# Side-chain swaps in a nanobody against holo-[acyl-carrier-protein] synthase

The target is bacterial holo-[acyl-carrier-protein] synthase: MICGLGIDLVEISRIEQMLARWPERFVQRVFTPEEIALCESRGNRAAAFAARFAAKEAFSKALGTGVDKNFSWKDFAVHNHENGRPQPALSSRLAKRLQGTAVHVSLSHSDHYATAVVILEKTAWKI

The starting nanobody, numbered sequentially along its chain, is: QVQLQESGGGLVQPGGSLRLSCAASGTDFILYYMGWYRQAPGKERELVASITSADSTKYAESVEGRFTISRDNVKNTLYLQMNSLKPEDTAMYYCRDLIFGSWGQGTQVTVSS

This is the structural model for those sequences.
């Protein structure tokens, strides 16, 4: 059963401006070390960061609730499986809150925008 | 790095309106992801409204339909238009940079007859 849905759209140029203005502080504030390494290995690093920023926003919308400051940016991340597919990653605290809930993420971008979709799905209960 | 200064608070009667402003200064800052929070006496700060760089907005249920967040990127100013004010809206109101977590000093809003 789907219990949450979020989508977000981010201008890549805005992320470029933040990367240019605060190259360390913005990145270290918002992204996990694993996300940073992945995004910096990409040919279009700004688009990779923008997509993951959109994913964090989409996740917040899918929850439908506010998050405290320890919960906001790094509590939800997008890594890759070895096969290159995006993989959602939750902090320990958030994973406990969402026990029994599957998290799905999809990312895409054009030249100017990055987008992400997050779906929260309750798993079927068995007795 | 980013300096935030709120203004526009005051005393108002129930049903009245106020417009809060938050001026951002310091570096050449573009307002990317901003929010308004409030703290009533004896309560925790709560998110009232937020706005992204793409002008996507989100509101607390208690204020939806009555409050409007907006910004002016030319003036580098965030706004909160508050209509149909209730005594329950009495609080210190803060603007916040949701990327870096900087807070303003706050502006008091008091709704009483």
């Amino acid at each position: 059963m789907i219990c949450g849905l979020g989508i977000d759209l981010v201008e890549i140029s805005r992320i470029e401006q933040m990367l240019a203005r605060w190259p360390e502080r913005f990145v270290q504030r918002v992204f996990t070390p694993e996300e940073i390494a992945l995004c910096e290995s990409r040919g279009n690093r700004a688009a990779a960061f923008a997509a993951r920023f959109a994913a964090k926003e989409a996740f917040s919308k899918a929850l439908g609730t506010g998050v405290d400051k320890n919960f906001s940016w790094k509590d939800f991340a997008v890594h890759n499986h070895e096969n290159g597919r995006p993989q959602p990653a939750l902090s320990s605290r958030l994973a406990k809150r969402l026990q029994g809930t599957a998290v799905h993420v999809s990312l895409s971008h054009s030249d100017h925008y990055a987008t992400a979709v997050v779906i929260l799905e309750k798993t079927a209960w068995k007795i | 790095q980013v300096q935030l200064q709120e203004s526009g608070g005051g005393l108002v009667q129930p049903g009245g309106s106020l417009r809060l402003s938050c001026a951002a200064s310091g570096t050449d800052f573009i307002l990317y992801y901003m929010g308004w929070y409030r703290q009533a006496p004896g309560k925790e700060r709560e998110l009232v409204a937020s706005i992204t760089s793409a002008d996507s907005t989100k509101y607390a249920e208690s204020v939806e339909g009555r409050f409007t967040i907006s910004r002016d990127n030319v003036k580098n100013t965030l706004y909160l238009q508050m209509n149909s004010l209730k005594p329950e809206d009495t609080a210190m109101y803060y603007c916040r940079d949701l990327i870096f977590g900087s807070w303003g000093q706050g502006t008091q809003v008091t709704v009483s007859s």

All effects on binding are estimated from computed structures, and none has been tested by experiment.

1. The first design makes two swaps in the starting nanobody, Y32Q in CDR1 and K58T in CDR2. Y32 rests against the target's R14, M18 and W22, while K58 only grazes its S60, T65 and G66. The pair likely makes the binder neither tighter nor looser. Q32 keeps faint contact with target R14 and M18, and T58 brushes target K61. The binder's F100 gains packing against M18, which may offset the lost tyrosine ring. The starting sequence remains the template for further swaps.

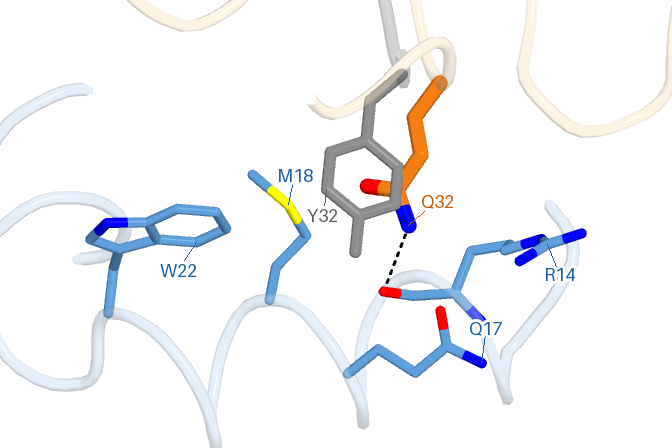
Y32Q is shown with the old side chain in gray, the new one in orange, and target residues R14, Q17, M18 and W22 in blue. The close-ups each come from a single predicted structure, whose polar contacts are dashed; a bond that most other predictions lack is treated as absent in the text.

2. This design combines Y33R in CDR1 with S53N in CDR2. Y33 hydrogen-bonds to target E57 and lies against W73, and S53 contacts target R14. The variant's affinity is estimated to be higher than the template's. In a shifted pose, R33 forms a salt bridge with target E57, hydrogen-bonds to S60 and lies along F71 and W73. N53 has no stable partner, but the binder's S56 and K58 engage target K61 and S60, respectively. Arginine plausibly suits an acidic site bordered by aromatic rings, although neither swap is tested alone. Both enter the template.

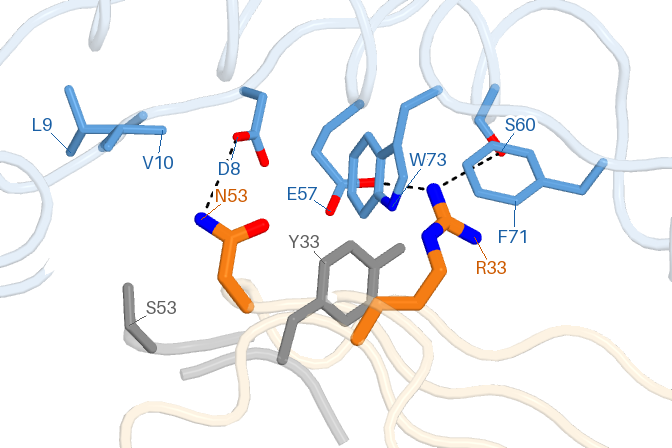
Y33R and S53N are shown with target residues including D8, E57, S60, F71 and W73.

3. Y32P, N53S, K58N and I99T come together. In the template, Y32 contacts target R14, M18 and F53, N53 has no lasting contact, and K58 binds target S60 and the G64–V67 loop. I99, in CDR3, sits among target F26, F53 and W73. Provided these swaps are present, the binder's hold is predicted to loosen greatly. No reliable bound arrangement emerges, so new contacts cannot be assigned. Proline may distort CDR1, and the smaller residues at 58 and 99 may leave their sites unfilled. The template is unchanged.

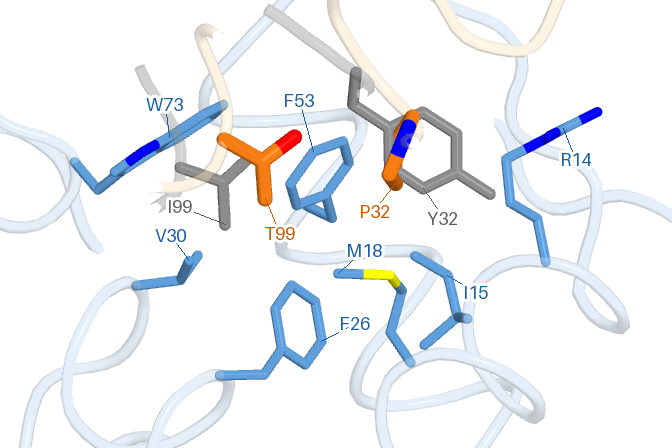
I99T and Y32P are shown with target residues including R14, M18, F26, F53 and W73.

4. A54S adds a hydroxyl to a CDR2 alanine that only skims target D8 and K61. With A54S in place, predicted binding rises. S54 hydrogen-bonds to both residues. A hydroxyl can donate to a carboxylate and accept from a lysine while adding little bulk, which probably explains the gain. The swap is carried forward.

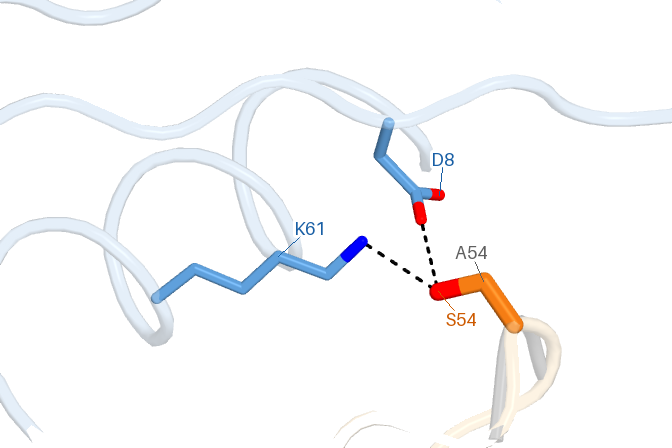
A54S is shown beside target D8 and K61.

5. The next design carries T27I, I30V and Y32F in CDR1, with Y59I in CDR2. T27 contacts target R21, I30 meets target R14, and Y32 leans on target R14 and F53. Y59 shares a backbone hydrogen bond with target T65. Modeled binding with these swaps improves. I27 makes only glancing contact, V30 stays on R14, and I59 keeps the backbone bond. F32 now meets target M18, while the binder's L31 settles against target I15 and M18 and its D28 pairs with R14. A better fit of CDR1 along this helix is a plausible cause, though no single swap can be credited. All four join the template.

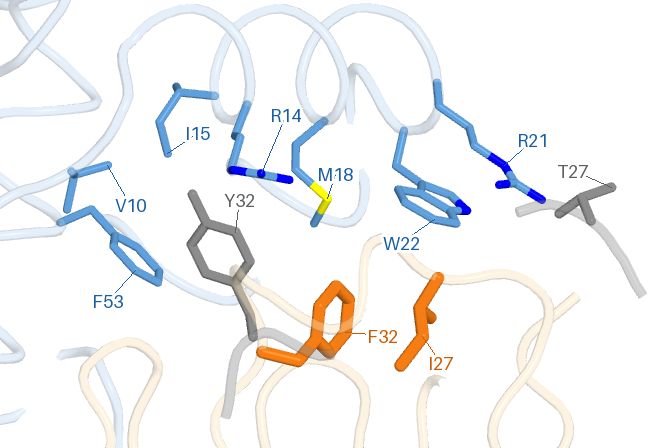
Y32F and T27I are shown with target residues including R14, M18, R21, W22 and F53.

6. T57I replaces a CDR2 threonine that lightly touches target T65. Introduced into the template, T57I produces a predicted loss in binding. I57 finds no consistent partner, and the binder loses the packing of T52 on target E57 and of K58 on target V67. The larger, nonpolar side chain may unsettle CDR2 without supplying a contact of its own. The template keeps T57.

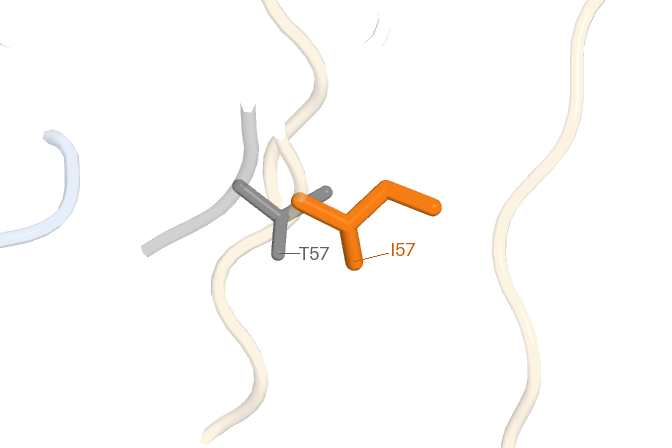
T57I is shown with no target residue near enough to draw.

7. L31I changes the branching of a CDR1 side chain that nestles against target I15, M18 and F53. The swap likely makes the binder looser than the template. I31 retains those partners and adds target R14, but in CDR2, K58 loses contacts with target S60 and G64, and I59 loses its backbone bond to T65. Branching nearer the backbone may alter how the whole nanobody sits, at a cost elsewhere in the interface. L31 is retained.

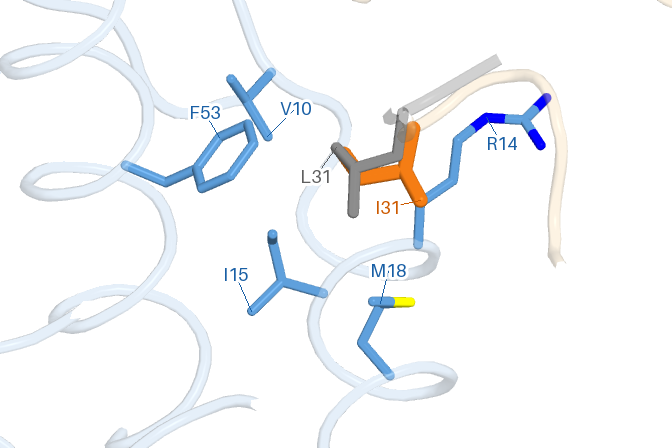
L31I is shown among target V10, R14, I15, M18 and F53.

8. F32W enlarges the CDR1 ring that rests on target M18. The variant's affinity is estimated to be lower than that of the template. W32 keeps M18 and also reaches target W22, so the contacts do not explain the loss. The bulkier indole may simply be harder to accommodate. F32 stays.

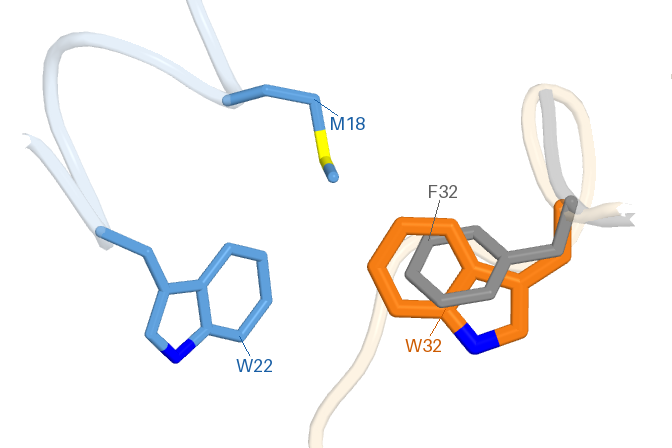
F32W is shown next to target M18 and W22.

9. I59Y restores the original tyrosine at a position whose backbone bonds to that of target T65. Provided I59Y is present, the binder's grip is expected to stay about the same. Y59 keeps this bond and adds another to target V67. The binder's I27 gains packing on target W22, while K58 loses its packing on target S60. Since position 59 binds through its main chain, either large side chain can apparently serve. The template keeps I59.

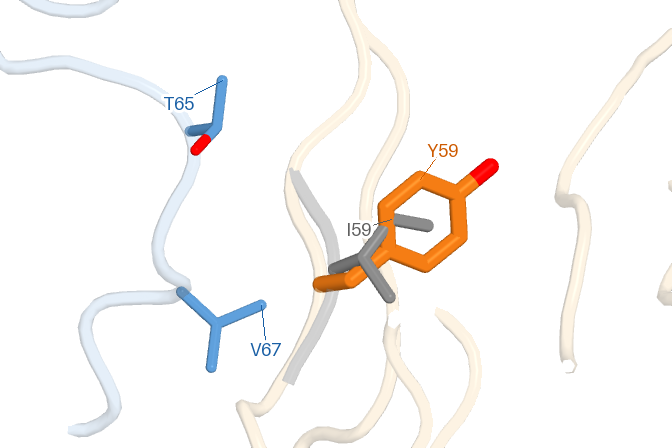
I59Y is shown alongside target T65 and V67.

10. This design joins F32S and I59N to the CDR3 swaps L98V and G101H. F32 contacts target M18, the backbones of I59 and L98 bond to target T65 and W73, respectively, and G101 just reaches target R29. With these swaps in place, computed binding falls sharply. S32 and N59 have no stable contacts. V98 meets target V67 and F71 but lacks the bond to W73, and H101 lies against R29. The binder's R33 also leaves W73. The new packing seems a poor exchange for the lost anchors, though the blame cannot be divided. None of the swaps is kept.

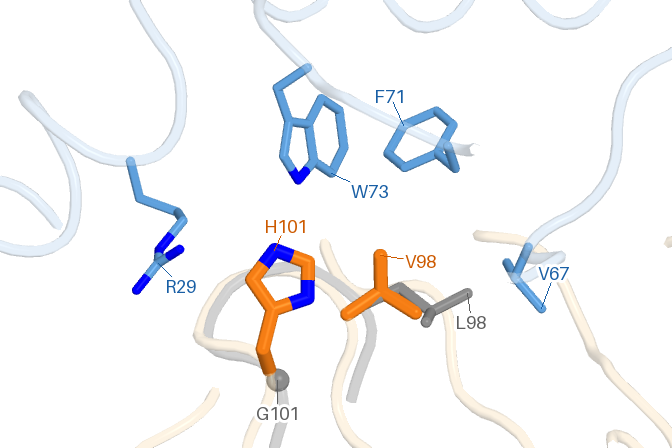
L98V and G101H are shown with target R29, V67, F71 and W73.

11. I59N is now made alone, at the residue whose backbone pairs with target T65. Binding with I59N is predicted to worsen. N59 loses that bond and only brushes target V67, and K58 no longer presses against target S60. Isoleucine and tyrosine both favor an extended backbone more than asparagine does, which may be why they can support the pairing. This swap probably accounts for part of the previous design's larger loss. The template stands.

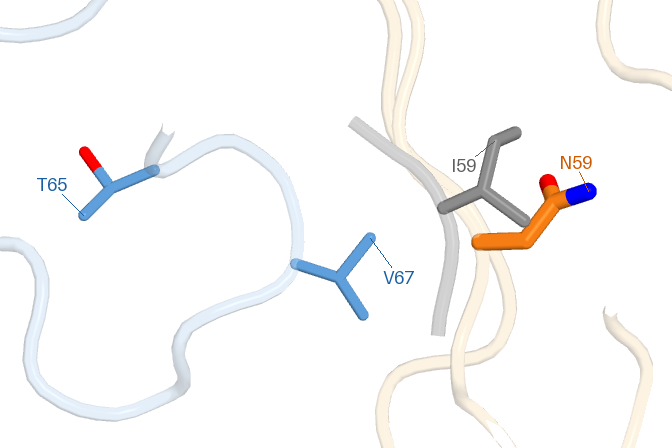
I59N is shown alongside target T65 and V67.

12. I59Y is paired with L98A, altering residues whose backbones bond to target T65 and W73, respectively. Introduced into the template, the pair produces a large loss in modeled binding. A98 keeps its bond and touches target V67, but Y59 disengages. The binder's R33, T52 and S54 lose contacts with target F71, E57 and D8, respectively. Because I59Y alone is about neutral, the loss points to L98A or to the combination. Leucine's bulk may brace the neighboring binding loops. Neither swap is adopted.

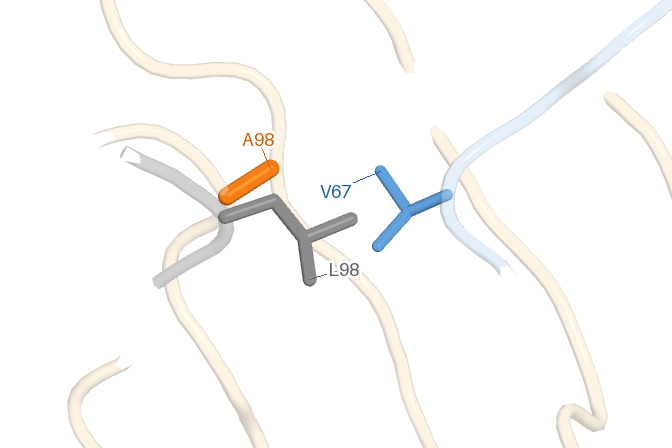
L98A is shown near target V67.

13. D55G removes a CDR2 side chain that has no persistent contact with the target. The swap likely makes the binder tighter than the template. G55 finds no partner either, and the hydrogen bonds from binder G26 to target R21 and from S54 to target D8 disappear, so the contacts do not account for the gain. Glycine may ease the CDR2 turn, or removing a negative charge may help a loop that faces the target's acidic D8 and E57. D55G enters the template.

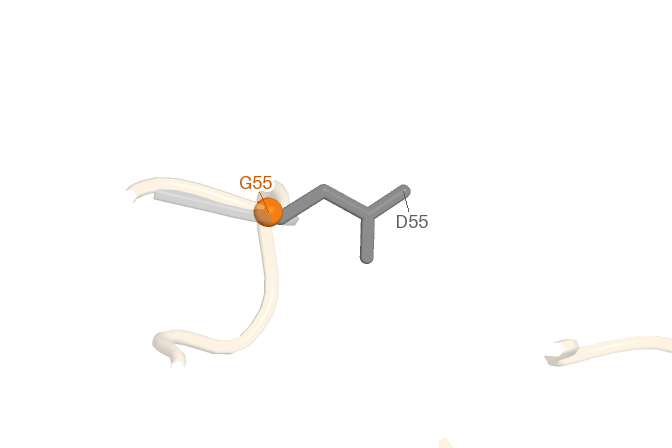
D55G is shown with no target residue near enough to draw.

14. L31D in CDR1 is combined with F100W in CDR3. L31 lies against target R14, I15, M18 and F53. F100 sits among target M18, W22, R25 and F26, with a backbone bond to R29. This variant's affinity is estimated to be lower than the template's. The pose shifts, and D31 forms a salt bridge with target R14 while the binder's D28 switches from R14 to R25. W100 keeps the surrounding packing but loses the backbone bond. Giving up hydrophobic contact at position 31 is a plausible cost, although the larger ring at 100 may contribute. Both swaps are dropped.

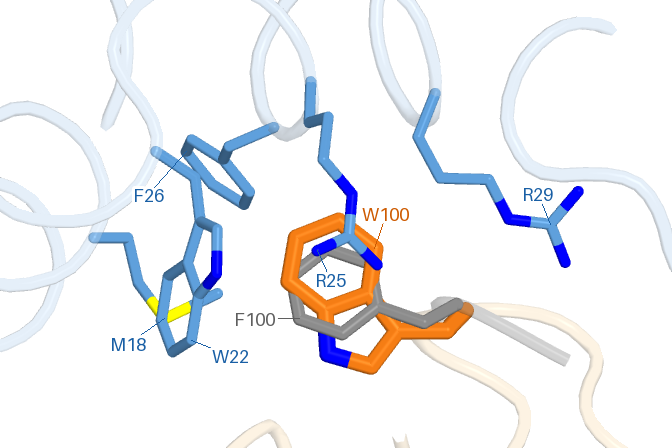
F100W is shown among target M18, W22, R25, F26 and R29.

15. N53S and T57F in CDR2 accompany F100S and S102T in CDR3. In the current template, N53 hydrogen-bonds to target D8 and contacts E57, and F100 occupies the site around target W22 and F26. T57 and S102 graze target T65 and R25, respectively. Provided these swaps are present, the binder's hold is expected to loosen markedly. In an altered pose, S53 bonds to target E57, but F57, S100 and T102 have no lasting contacts, and CDR1 loses packing on target R14 and I15. Removal of the F100 ring is a likely contributor, though it is not isolated. The template is unchanged.

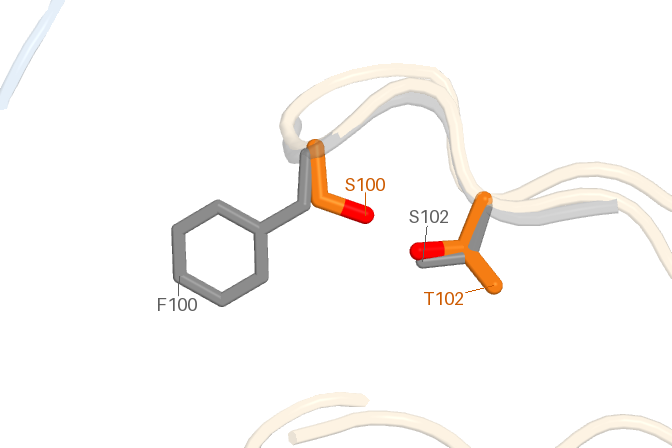
F100S and S102T are shown with the old binder laid onto the new pose and no target residue near enough to draw.

16. I27Y places an aromatic ring at a CDR1 position that only skims target W22. With I27Y in place, predicted binding falls. Y27 rests against W22, and the binder's G26 regains its backbone bond to target R21, but framework residue A60 loses contact with target V67. Closer contact at one edge of the interface may come at the expense of the other. I27 is retained.

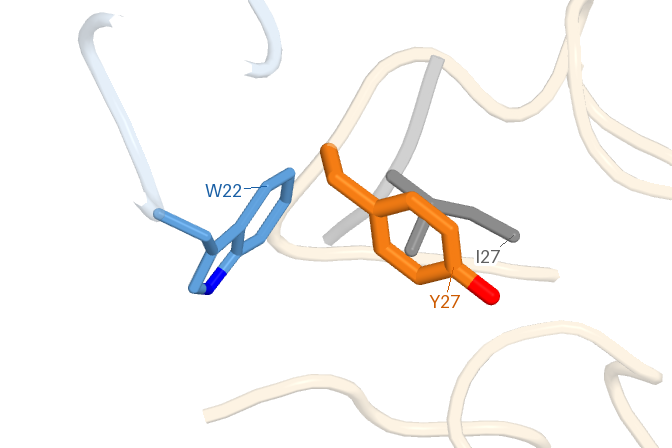
I27Y is shown beside target W22.

The best design overall is design 13, which carries T27I, I30V, Y32F, Y33R, S53N, A54S, D55G and Y59I and is predicted to bind far better than the starting nanobody. Its sequence is: QVQLQESGGGLVQPGGSLRLSCAASGIDFVLFRMGWYRQAPGKERELVASITNSGSTKIAESVEGRFTISRDNVKNTLYLQMNSLKPEDTAMYYCRDLIFGSWGQGTQVTVSS

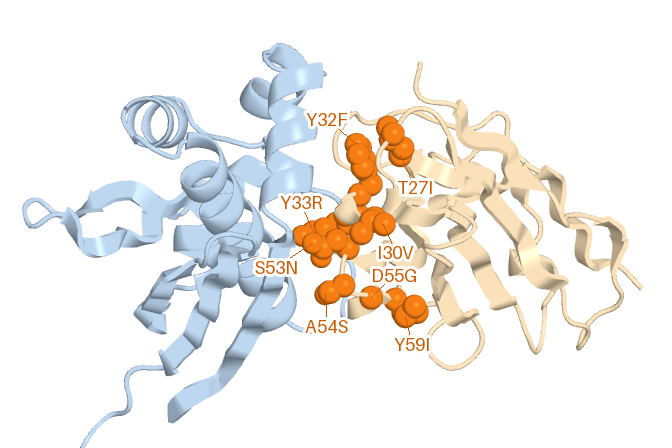
The final complex is shown with the target in pale blue, the binder in pale orange, and the side chains that differ from the start as orange spheres.

The predictions favor a binder that covers the target's nonpolar helical surface with well-fitted hydrophobic side chains. Leucine at 31 meets target I15, M18 and F53, phenylalanine at 32 meets M18, isoleucine at 99 meets F53 and W73, and phenylalanine at 100 lies among M18, W22, R25 and F26. Around this patch they favor complementary polar groups: aspartate at 28 for target R14, arginine at 33 for target E57, and small hydrogen-bonding residues at 53 and 54 for target D8 and K61. The target's G64–V67 loop is held by the binder's K58 and by the backbone of position 59, where isoleucine or tyrosine serves. Leucine at 98, threonine at 57 and glycine at 55 are also preferred, perhaps because they shape the binding loops.

The predictions disfavor isoleucine at 31 or 57, asparagine at 59, tyrosine at 27 and tryptophan at 32. Combined swaps suggest, less directly, avoiding a charge at 31, proline at 32 and small side chains at 98 to 100. An added local contact is no assurance of tighter predicted binding, and the favored designs keep the target's helices and its loop engaged together.